# A nanobody against a bacterial HNH nuclease domain

A leucine set in a run of small and polar loop residues was the most distinctive feature of this site on a bacterial HNH nuclease domain-containing protein. Beside that loop lay an aromatic patch of tryptophans and tyrosines.

Target sequence: MSYSNETIQRVWNKATIVAGYDSSLWRQDQCGAWIYRHSYGLTSEHGWELDHITPKSKGGSDLLSNLRALHWQNNRSKSDGRLVCVVP

Starting nanobody: EVQLVESGGGLVQPGGSLRLSCAASGYTISNYLMGWYRQAPGKGREFVAAISERGSTNYADSVKGRFTISRDNSKNTVYLQMNSLRAEDTAVYYCAALIGSGPGELYWGQGTQVTVSS

Co-folded model of the target and the binder:
């Protein structure tokens, strides 16, 4: 799925801010995994992807409220659409 | 000690091309994300492109379609092919390595000047 850079940035802005780190470059997903802004779409140490909180197959929308940033390993480890944190 | 040395900058006319190189020493890049950033006079340093250890790439919107980042792990070197250059591409270009875990740190080269002037 290809998203506009505007959408990618808006979803980044929802990720967890950690005090002491530049929030424009570093945030954490909801599992506590570090993600790097410019590693979007990459399978790197801090790579991350957009995820539908409610999967589209179950009626989830493309609205910003239904999108989150996840480290790529957490995103790809989901079981039946349910988040299973594998990183940190 | 980690060292990143950029080369290939210069003066070029609008529409022209340049290829930047970043040679790493004291550090093997094959396992780490590498990137290019640039800083124009009076402005902050901005992201240009990144390439993961697995070869996947990400680009700033302003350069997408014109610039290509690549890596040659056997030469411990990262490249930035810059085509269709514009005056707004004028900047010092820095190679960067993202080293370490959770979170990492960016290690910077000394930069190479690119000037696009008609």
């Amino acid at each position: 799925m290809s998203y506009s850079n505007e959408t990618i940035q808006r979803v980044w802005n929802k990720a967890t801010i950690v005090a002491g780190y530049d929030s424009s470059l570093w945030r954490q997903d909801q599992c506590g995994a570090w993600i790097y802004r410019h590693s979007y779409g990459l399978t790197s140490e801090h790579g991350w992807e957009l995820d539908h909180i409610t999967p589209k197959s179950k009626g989830g929308s493309d609205l910003l409220s239904n999108l989150r940033a996840l480290h790529w390993q957490n995103n790809r480890s989901k079981s039946d659409g349910r988040l299973v944190c594998v990183v940190p | 000690e980690v060292q990143l040395v950029e080369s290939g900058g210069g003066l070029v006319q609008p529409g022209g091309s340049l290829r930047l190189s970043c040679a790493a020493s004291g550090y093997t890049i094959s396992n780490y994300l590498m990137g290019w950033y640039r800083q124009a006079p009076g402005k902050g340093r901005e992201f240009v492109a990144a390439i993961s250890e697995r070869g996947s790439t990400n680009y700033a919107d302003s350069v997408k379609g014109r610039f290509t980042i690549s890596r040659d792990n056997s030469k411990n070197t990262v490249y930035l092919q810059m085509n269709s250059l514009r005056a707004e591409d004028t900047a010092v270009y820095y190679c960067a390595a993202l080293i370490g875990s959770g979170p990492g740190e960016l290690y910077w080269g000394q930069g190479t000047q690119v000037t696009v002037s008609s």

Numbering is sequential along each chain, without an antibody scheme. All structures and binding effects here came from computation rather than measurement.

Initially, the nanobody's CDR2 lay along the target's loop from H38 to S44, which includes that leucine, L42. CDR3 covered the target's Y21, W26, W34 and Y36, while framework residues Y37, F47 and D61 met the target's Y36, H38 and N5, respectively. Each round altered the nanobody and was compared with the best design so far, called the parent.

## Round 1: S52D, S56R, S101R

With S52D, S56R and S101R, the nanobody was predicted to bind better. In CDR2, D52 stayed against the target's L42 and added a hydrogen bond to the T43 backbone, while R56 sat near the target's like-charged R76. In CDR3, R101 formed a salt bridge with the target's E45, which serine had only grazed. The new polar bonds plausibly outweighed some lost packing by the nanobody's E53 and N58. All three substitutions were carried forward, their individual shares unresolved.

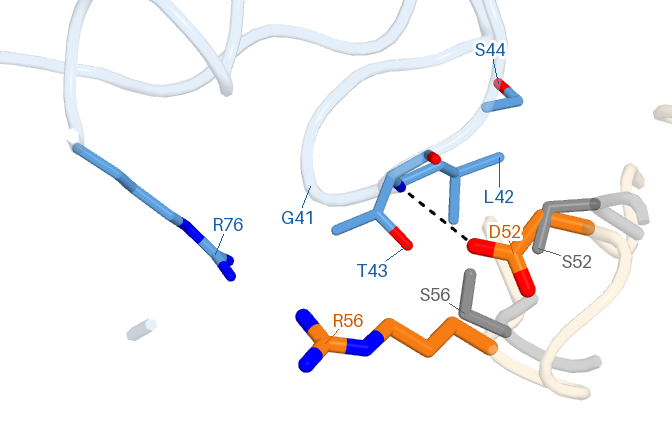
S56R and S52D near target L42, T43 and R76, with old side chains in gray, new ones in orange and target residues in blue. The close-ups each come from a single predicted structure, whose polar contacts are dashed; a bond that most other predictions lack is treated as absent in the text.

## Round 2: T57S, G100N, G102S

Together, T57S, G100N and G102S were computed to be unfavorable. CDR3 lost the backbone hydrogen bond from position 102 to the target's W34, and D52 lost its bond to the target's T43 backbone. Positions 57 and 100 remained peripheral. A new bond from the nanobody's N58 to the target's Y40 backbone apparently did not compensate, and the parent stayed.

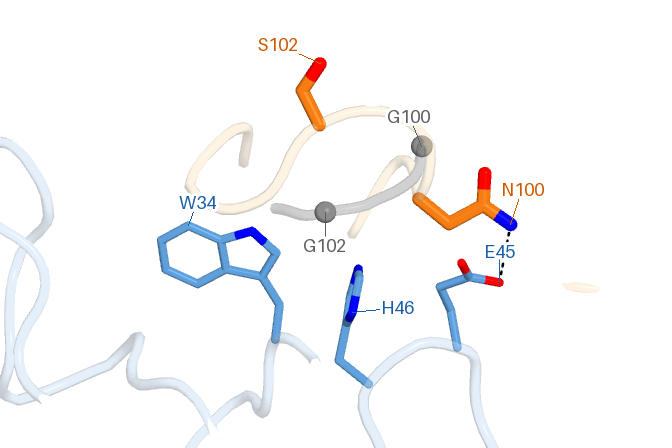
G100N and G102S with target W34, E45 and H46.

## Round 3: L33F

L33F, in CDR1, made the modelled interaction stronger. Leucine had rested on the target's S44, whereas phenylalanine lay against Y36, H38, S39 and L42. The broad ring probably filled the space between the aromatic patch and the loop more completely. Although the nanobody's G102 lost its bond to the target's W34, this became the new parent.

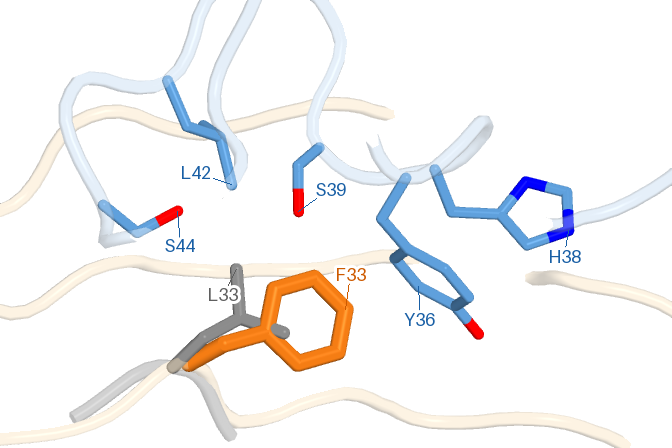
L33F among target Y36, H38, S39, L42 and S44.

## Round 4: F33L, E53D, R54G

The variant carrying F33L, E53D and R54G was expected to be a much weaker binder. Leucine retained only the target's Y36 among the ring's partners. In CDR2, D53 and G54 made no lasting contact, and hydrogen bonds from positions 52 and 54 to the target's T43 were lost. Given round 3, removing the ring probably contributed. The set was dropped.

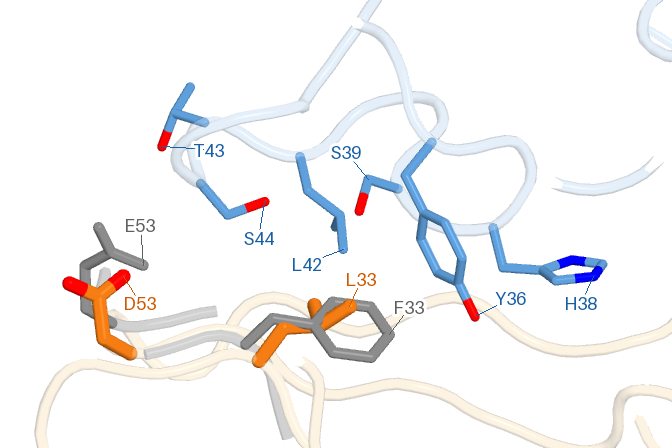
F33L and E53D with target Y36, L42, T43 and S44.

## Round 5: G102L

G102L left predicted binding about the same. Glycine had skimmed the target's W26 and H46, and leucine merely brushed H46. The added hydrophobic bulk seemed to find nothing to bury itself against, so glycine stayed.

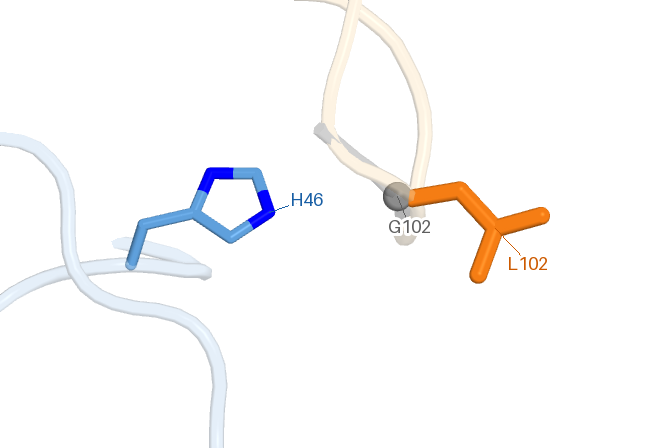
G102L near target H46.

## Round 6: D52N

D52N was predicted to bind far worse, and the variant could not be placed reliably on the target. The parent's aspartate had leaned on the target's L42 and hydrogen-bonded to both the backbone and side chain of T43. Asparagine is nearly the same size, but is neutral and replaces an accepting oxygen with a donor. The loop therefore seemed to favor the carboxylate itself, and D52 was retained.

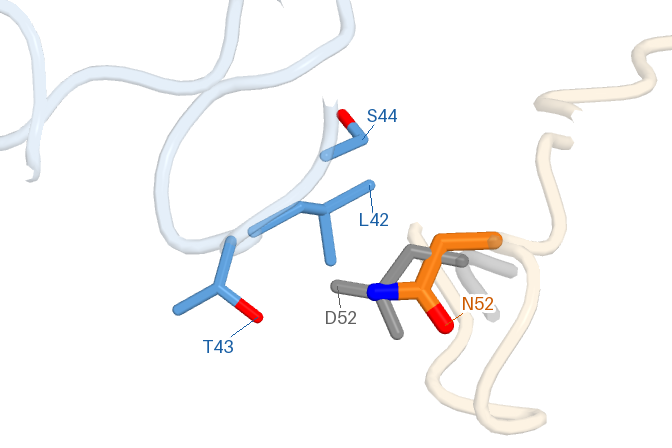
D52N beside target L42, T43 and S44.

## Round 7: L98P

L98P, in CDR3, was computed to be strongly unfavorable. Leucine had nestled against the target's W26 and Y36, but the proline variant had no dependable binding geometry. Proline has less reach and restricts the backbone, so it may have both removed hydrophobic contact and distorted the base of CDR3. It was discarded.

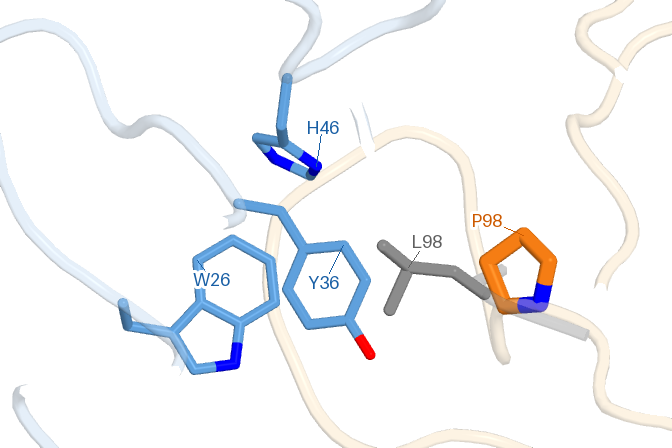
L98P overlaid on the parent's pose, with target W26, Y36 and H46.

## Round 8: A50S, G100T, G102N

Combining A50S, G100T and G102N gave a design far inferior by the score, with an uncertain placement. In the parent, A50 of CDR2 had only grazed the target's H38 and L42, and the two CDR3 glycines were similarly marginal. Such light contacts did not explain the loss, though a change in loop shape was possible. None was kept.

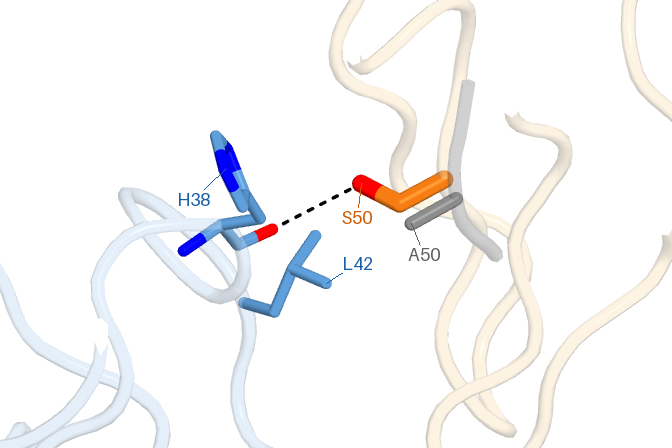
A50S near target H38 and L42.

## Round 9: D52I, L98T, G104D

After D52I, L98T and G104D, the modelled interaction became much weaker, and no convincing complex emerged. Isoleucine could not reproduce aspartate's hydrogen bonds to the target's T43, and threonine offered W26 and Y36 less nonpolar surface. G104 of CDR3 had also bonded to the target's W26 through its backbone. Any of these changes could have mattered, and the parent stood.

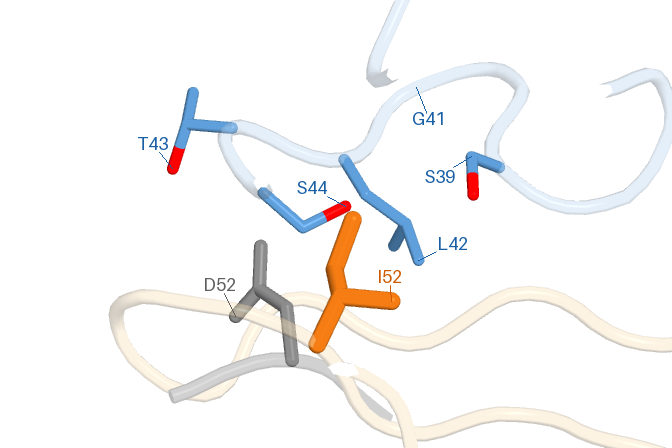
D52I laid onto the parent's pose, with target L42, T43 and S44.

## Round 10: G102R

G102R made essentially no difference to predicted binding. Where glycine had lightly touched the target's W26 and H46, arginine found no stable partner. As with leucine, a large side chain here seemed tolerated but unused, and it was not adopted.

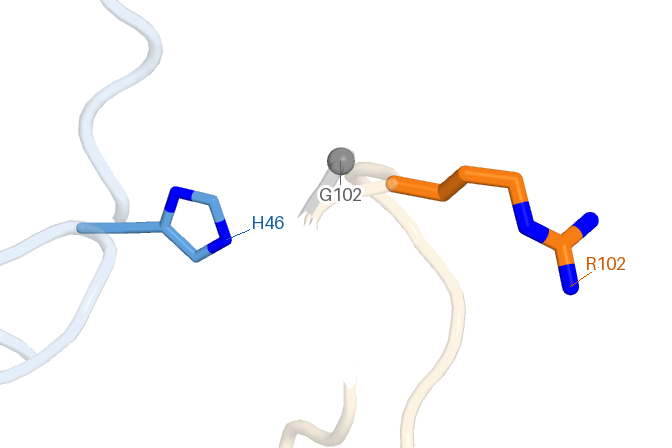
G102R with target H46.

## Round 11: R54N

With R54N, the design was expected to bind about as well as the parent. Arginine had hydrogen-bonded to both the backbone and side chain of the target's T43, and asparagine kept only the side-chain bond. Neither arginine's length nor its charge appeared necessary, but with no gain, R54 remained.

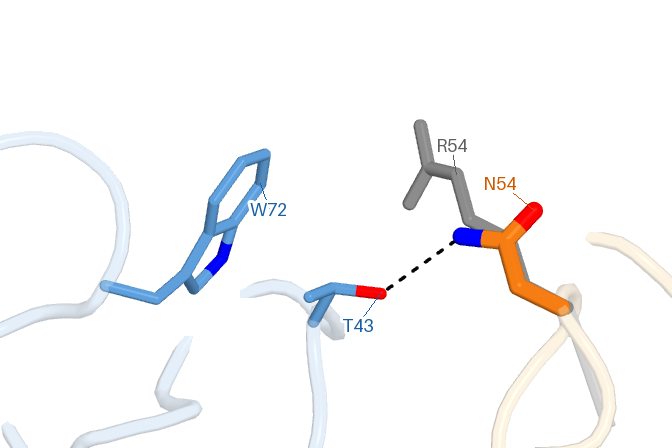
R54N with target T43 and W72.

## Round 12: S30R, F33L, E53S

S30R, F33L and E53S were together computed to be highly unfavorable. Position 30 in CDR1 stayed clear of the target, and S53 made no persistent contact. Leucine at 33 again met only the target's Y36, while the nanobody's D52 and R56 each lost contact made with the target's T43. This resemblance to round 4 suggested that the ring helped seat CDR2, although position 53 changed both times. The parent was kept.

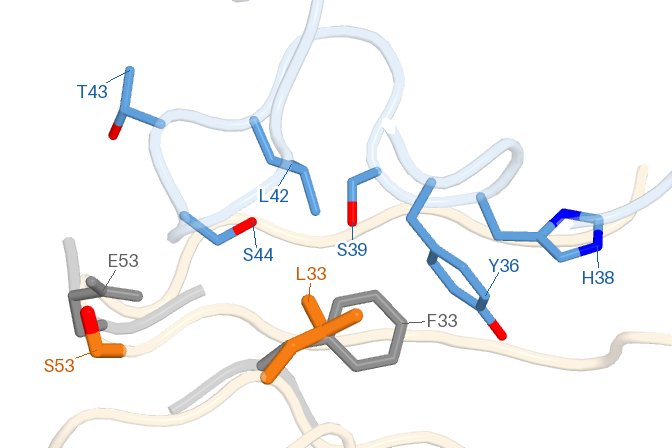
F33L and E53S with target Y36, H38, L42 and S44.

## Round 13: L98F, R101P, L106F

The CDR3 substitutions L98F, R101P and L106F yielded a much weaker predicted binder with no trustworthy pose. In the parent, L98 had fitted against the target's W26 and Y36, R101 had lain along E45 with a backbone bond to H46, and L106 had just reached Y36. Crowding at 98 or a proline-imposed bend at 101 was conceivable, but the causes could not be separated. The variant was set aside.

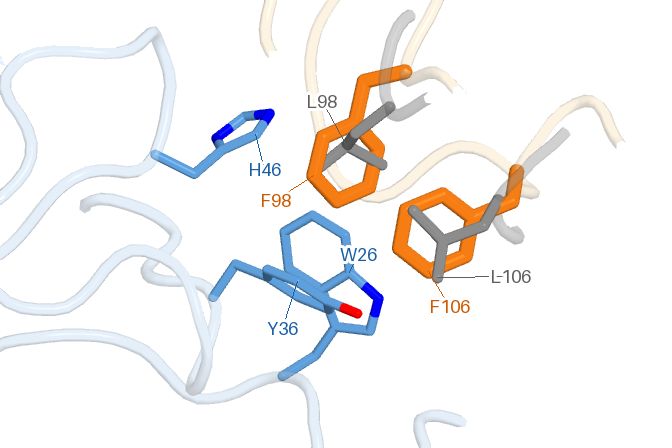
L98F and L106F near target W26, Y36 and H46.

## Round 14: D52V, N58W, P103W

D52V, N58W and P103W produced a variant predicted to bind much worse, its position on the target unresolved. Valine removed the carboxylate that had engaged the target's T43, and N58W replaced a hydrogen-bond partner of the H38 backbone. The compact P103 had sat against the target's Y21, W26 and W34, where tryptophan may have been too large. The set was rejected, with no single cause isolated.

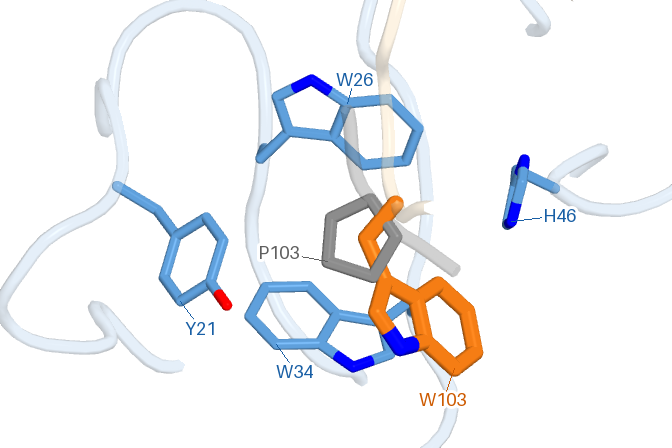
P103W overlaid on the parent's pose, with target Y21, W26 and W34.

## Round 15: R56S

Reverting with R56S weakened the modelled interaction. Arginine had stretched across the target's L42 and T43, whereas serine only skirted G41 and L42. The packing of the long side chain was apparently worth more than any repulsion from the target's R76, so R56 stayed.

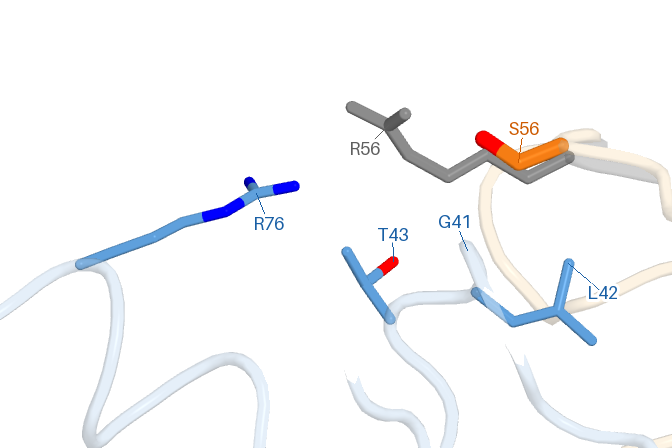
R56S with target G41, L42, T43 and R76.

## Round 16: R54G

On its own, R54G was computed to be roughly neutral. Glycine gave up arginine's hydrogen bonds to the target's T43 and made no replacement contact. Those bonds thus seemed dispensable, which pointed to F33L, E53D or the combination as the problem in round 4. The parent was unchanged.

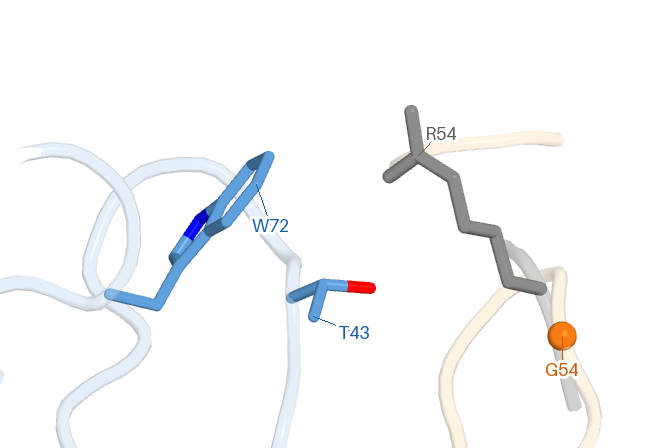
R54G with target T43 and W72.

## Round 17: L106F

L106F alone gave a design expected to be a stronger binder. Leucine had scarcely reached the target's Y36, but phenylalanine settled against it, probably benefiting from the larger aromatic surface. The nanobody's G102 regained its backbone bond to the target's W34, while F33 and Y37 lost their packing against the target's H38. This became the parent, and it suggested that the loss in round 13 involved the other substitutions.

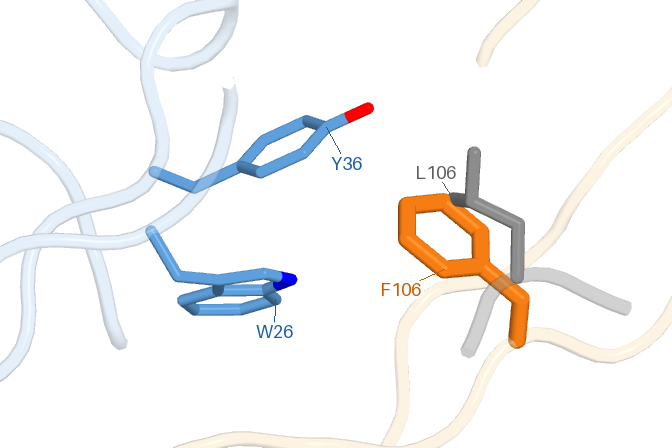
L106F beside target W26 and Y36.

## Round 18: E53L, G100A, P103Y

With E53L, G100A and P103Y, the design was greatly inferior by the score and had no well-defined bound arrangement. E53 had rested on the target's S44, G100 had been marginal, and P103 had met the target's Y21, W26 and W34. As in round 14, a large ring may have fitted poorly in proline's place, though neither round tested that alone. These substitutions were not kept.

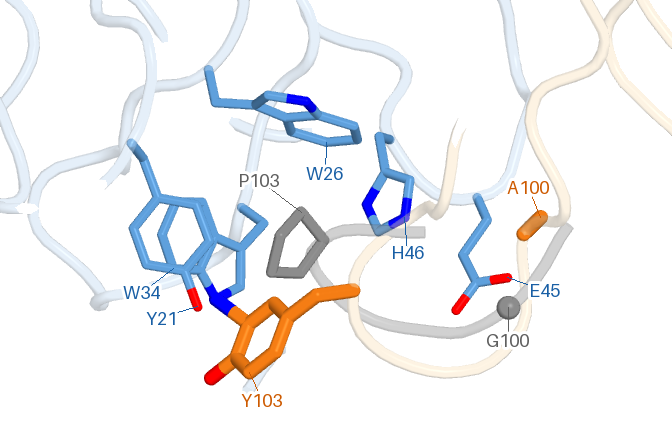
P103Y and G100A with target Y21, W26, W34, E45 and H46.

## Round 19: E53D, T57Y, G100T

E53D, T57Y and G100T were predicted to worsen binding. The shorter D53 no longer rested on the target's S44, while Y57 and T100 only brushed L42 and E45, respectively. Hydrogen bonds from the nanobody's R54 to the target's T43 backbone and from G102 to the target's W34 also disappeared. Several small losses may have added up, and the parent remained.

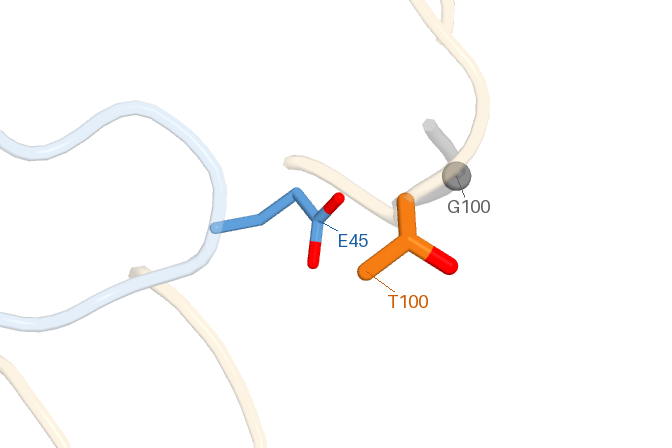
G100T near target E45.

## What this target wants from a binder

The best design came from round 17 and carried L33F, S52D, S56R, S101R and L106F. It was predicted to bind far better than the start, with a confidently modelled interface.

Final nanobody: EVQLVESGGGLVQPGGSLRLSCAASGYTISNYFMGWYRQAPGKGREFVAAIDERGRTNYADSVKGRFTISRDNSKNTVYLQMNSLRAEDTAVYYCAALIGRGPGEFYWGQGTQVTVSS

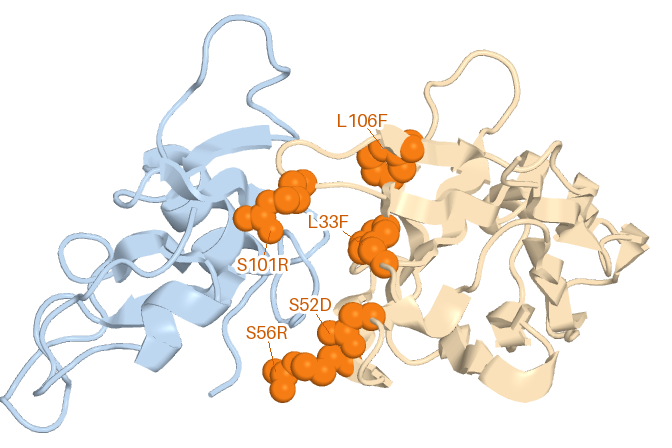
The final complex, with the target in pale blue, the nanobody in pale orange and side chains that differ from the start as orange spheres.

Along the target's loop, the predictions favored a carboxylate at nanobody position 52 to hydrogen-bond with T43, and a long arginine at 56 to cover L42 and T43. Arginine at 101 complemented the target's E45, although its benefit was never isolated.

At the aromatic patch, they favored phenylalanines at 33 and 106, both against the target's Y36, with F33 also reaching L42. They supported keeping L98 and, less directly, the compact P103 against the target's rings. The nanobody's N58 and framework Y37, F47 and D61 retained their starting contacts but were never tested singly.

Positions 54 and 102 tolerated very different side chains without predicted gain. The predictions argued against neutralizing D52, shrinking F33 or R56, and placing proline at 98. Large rings at 103 and replacements of E53 or G100 also accompanied losses, but only in combinations, so those cautions were less certain.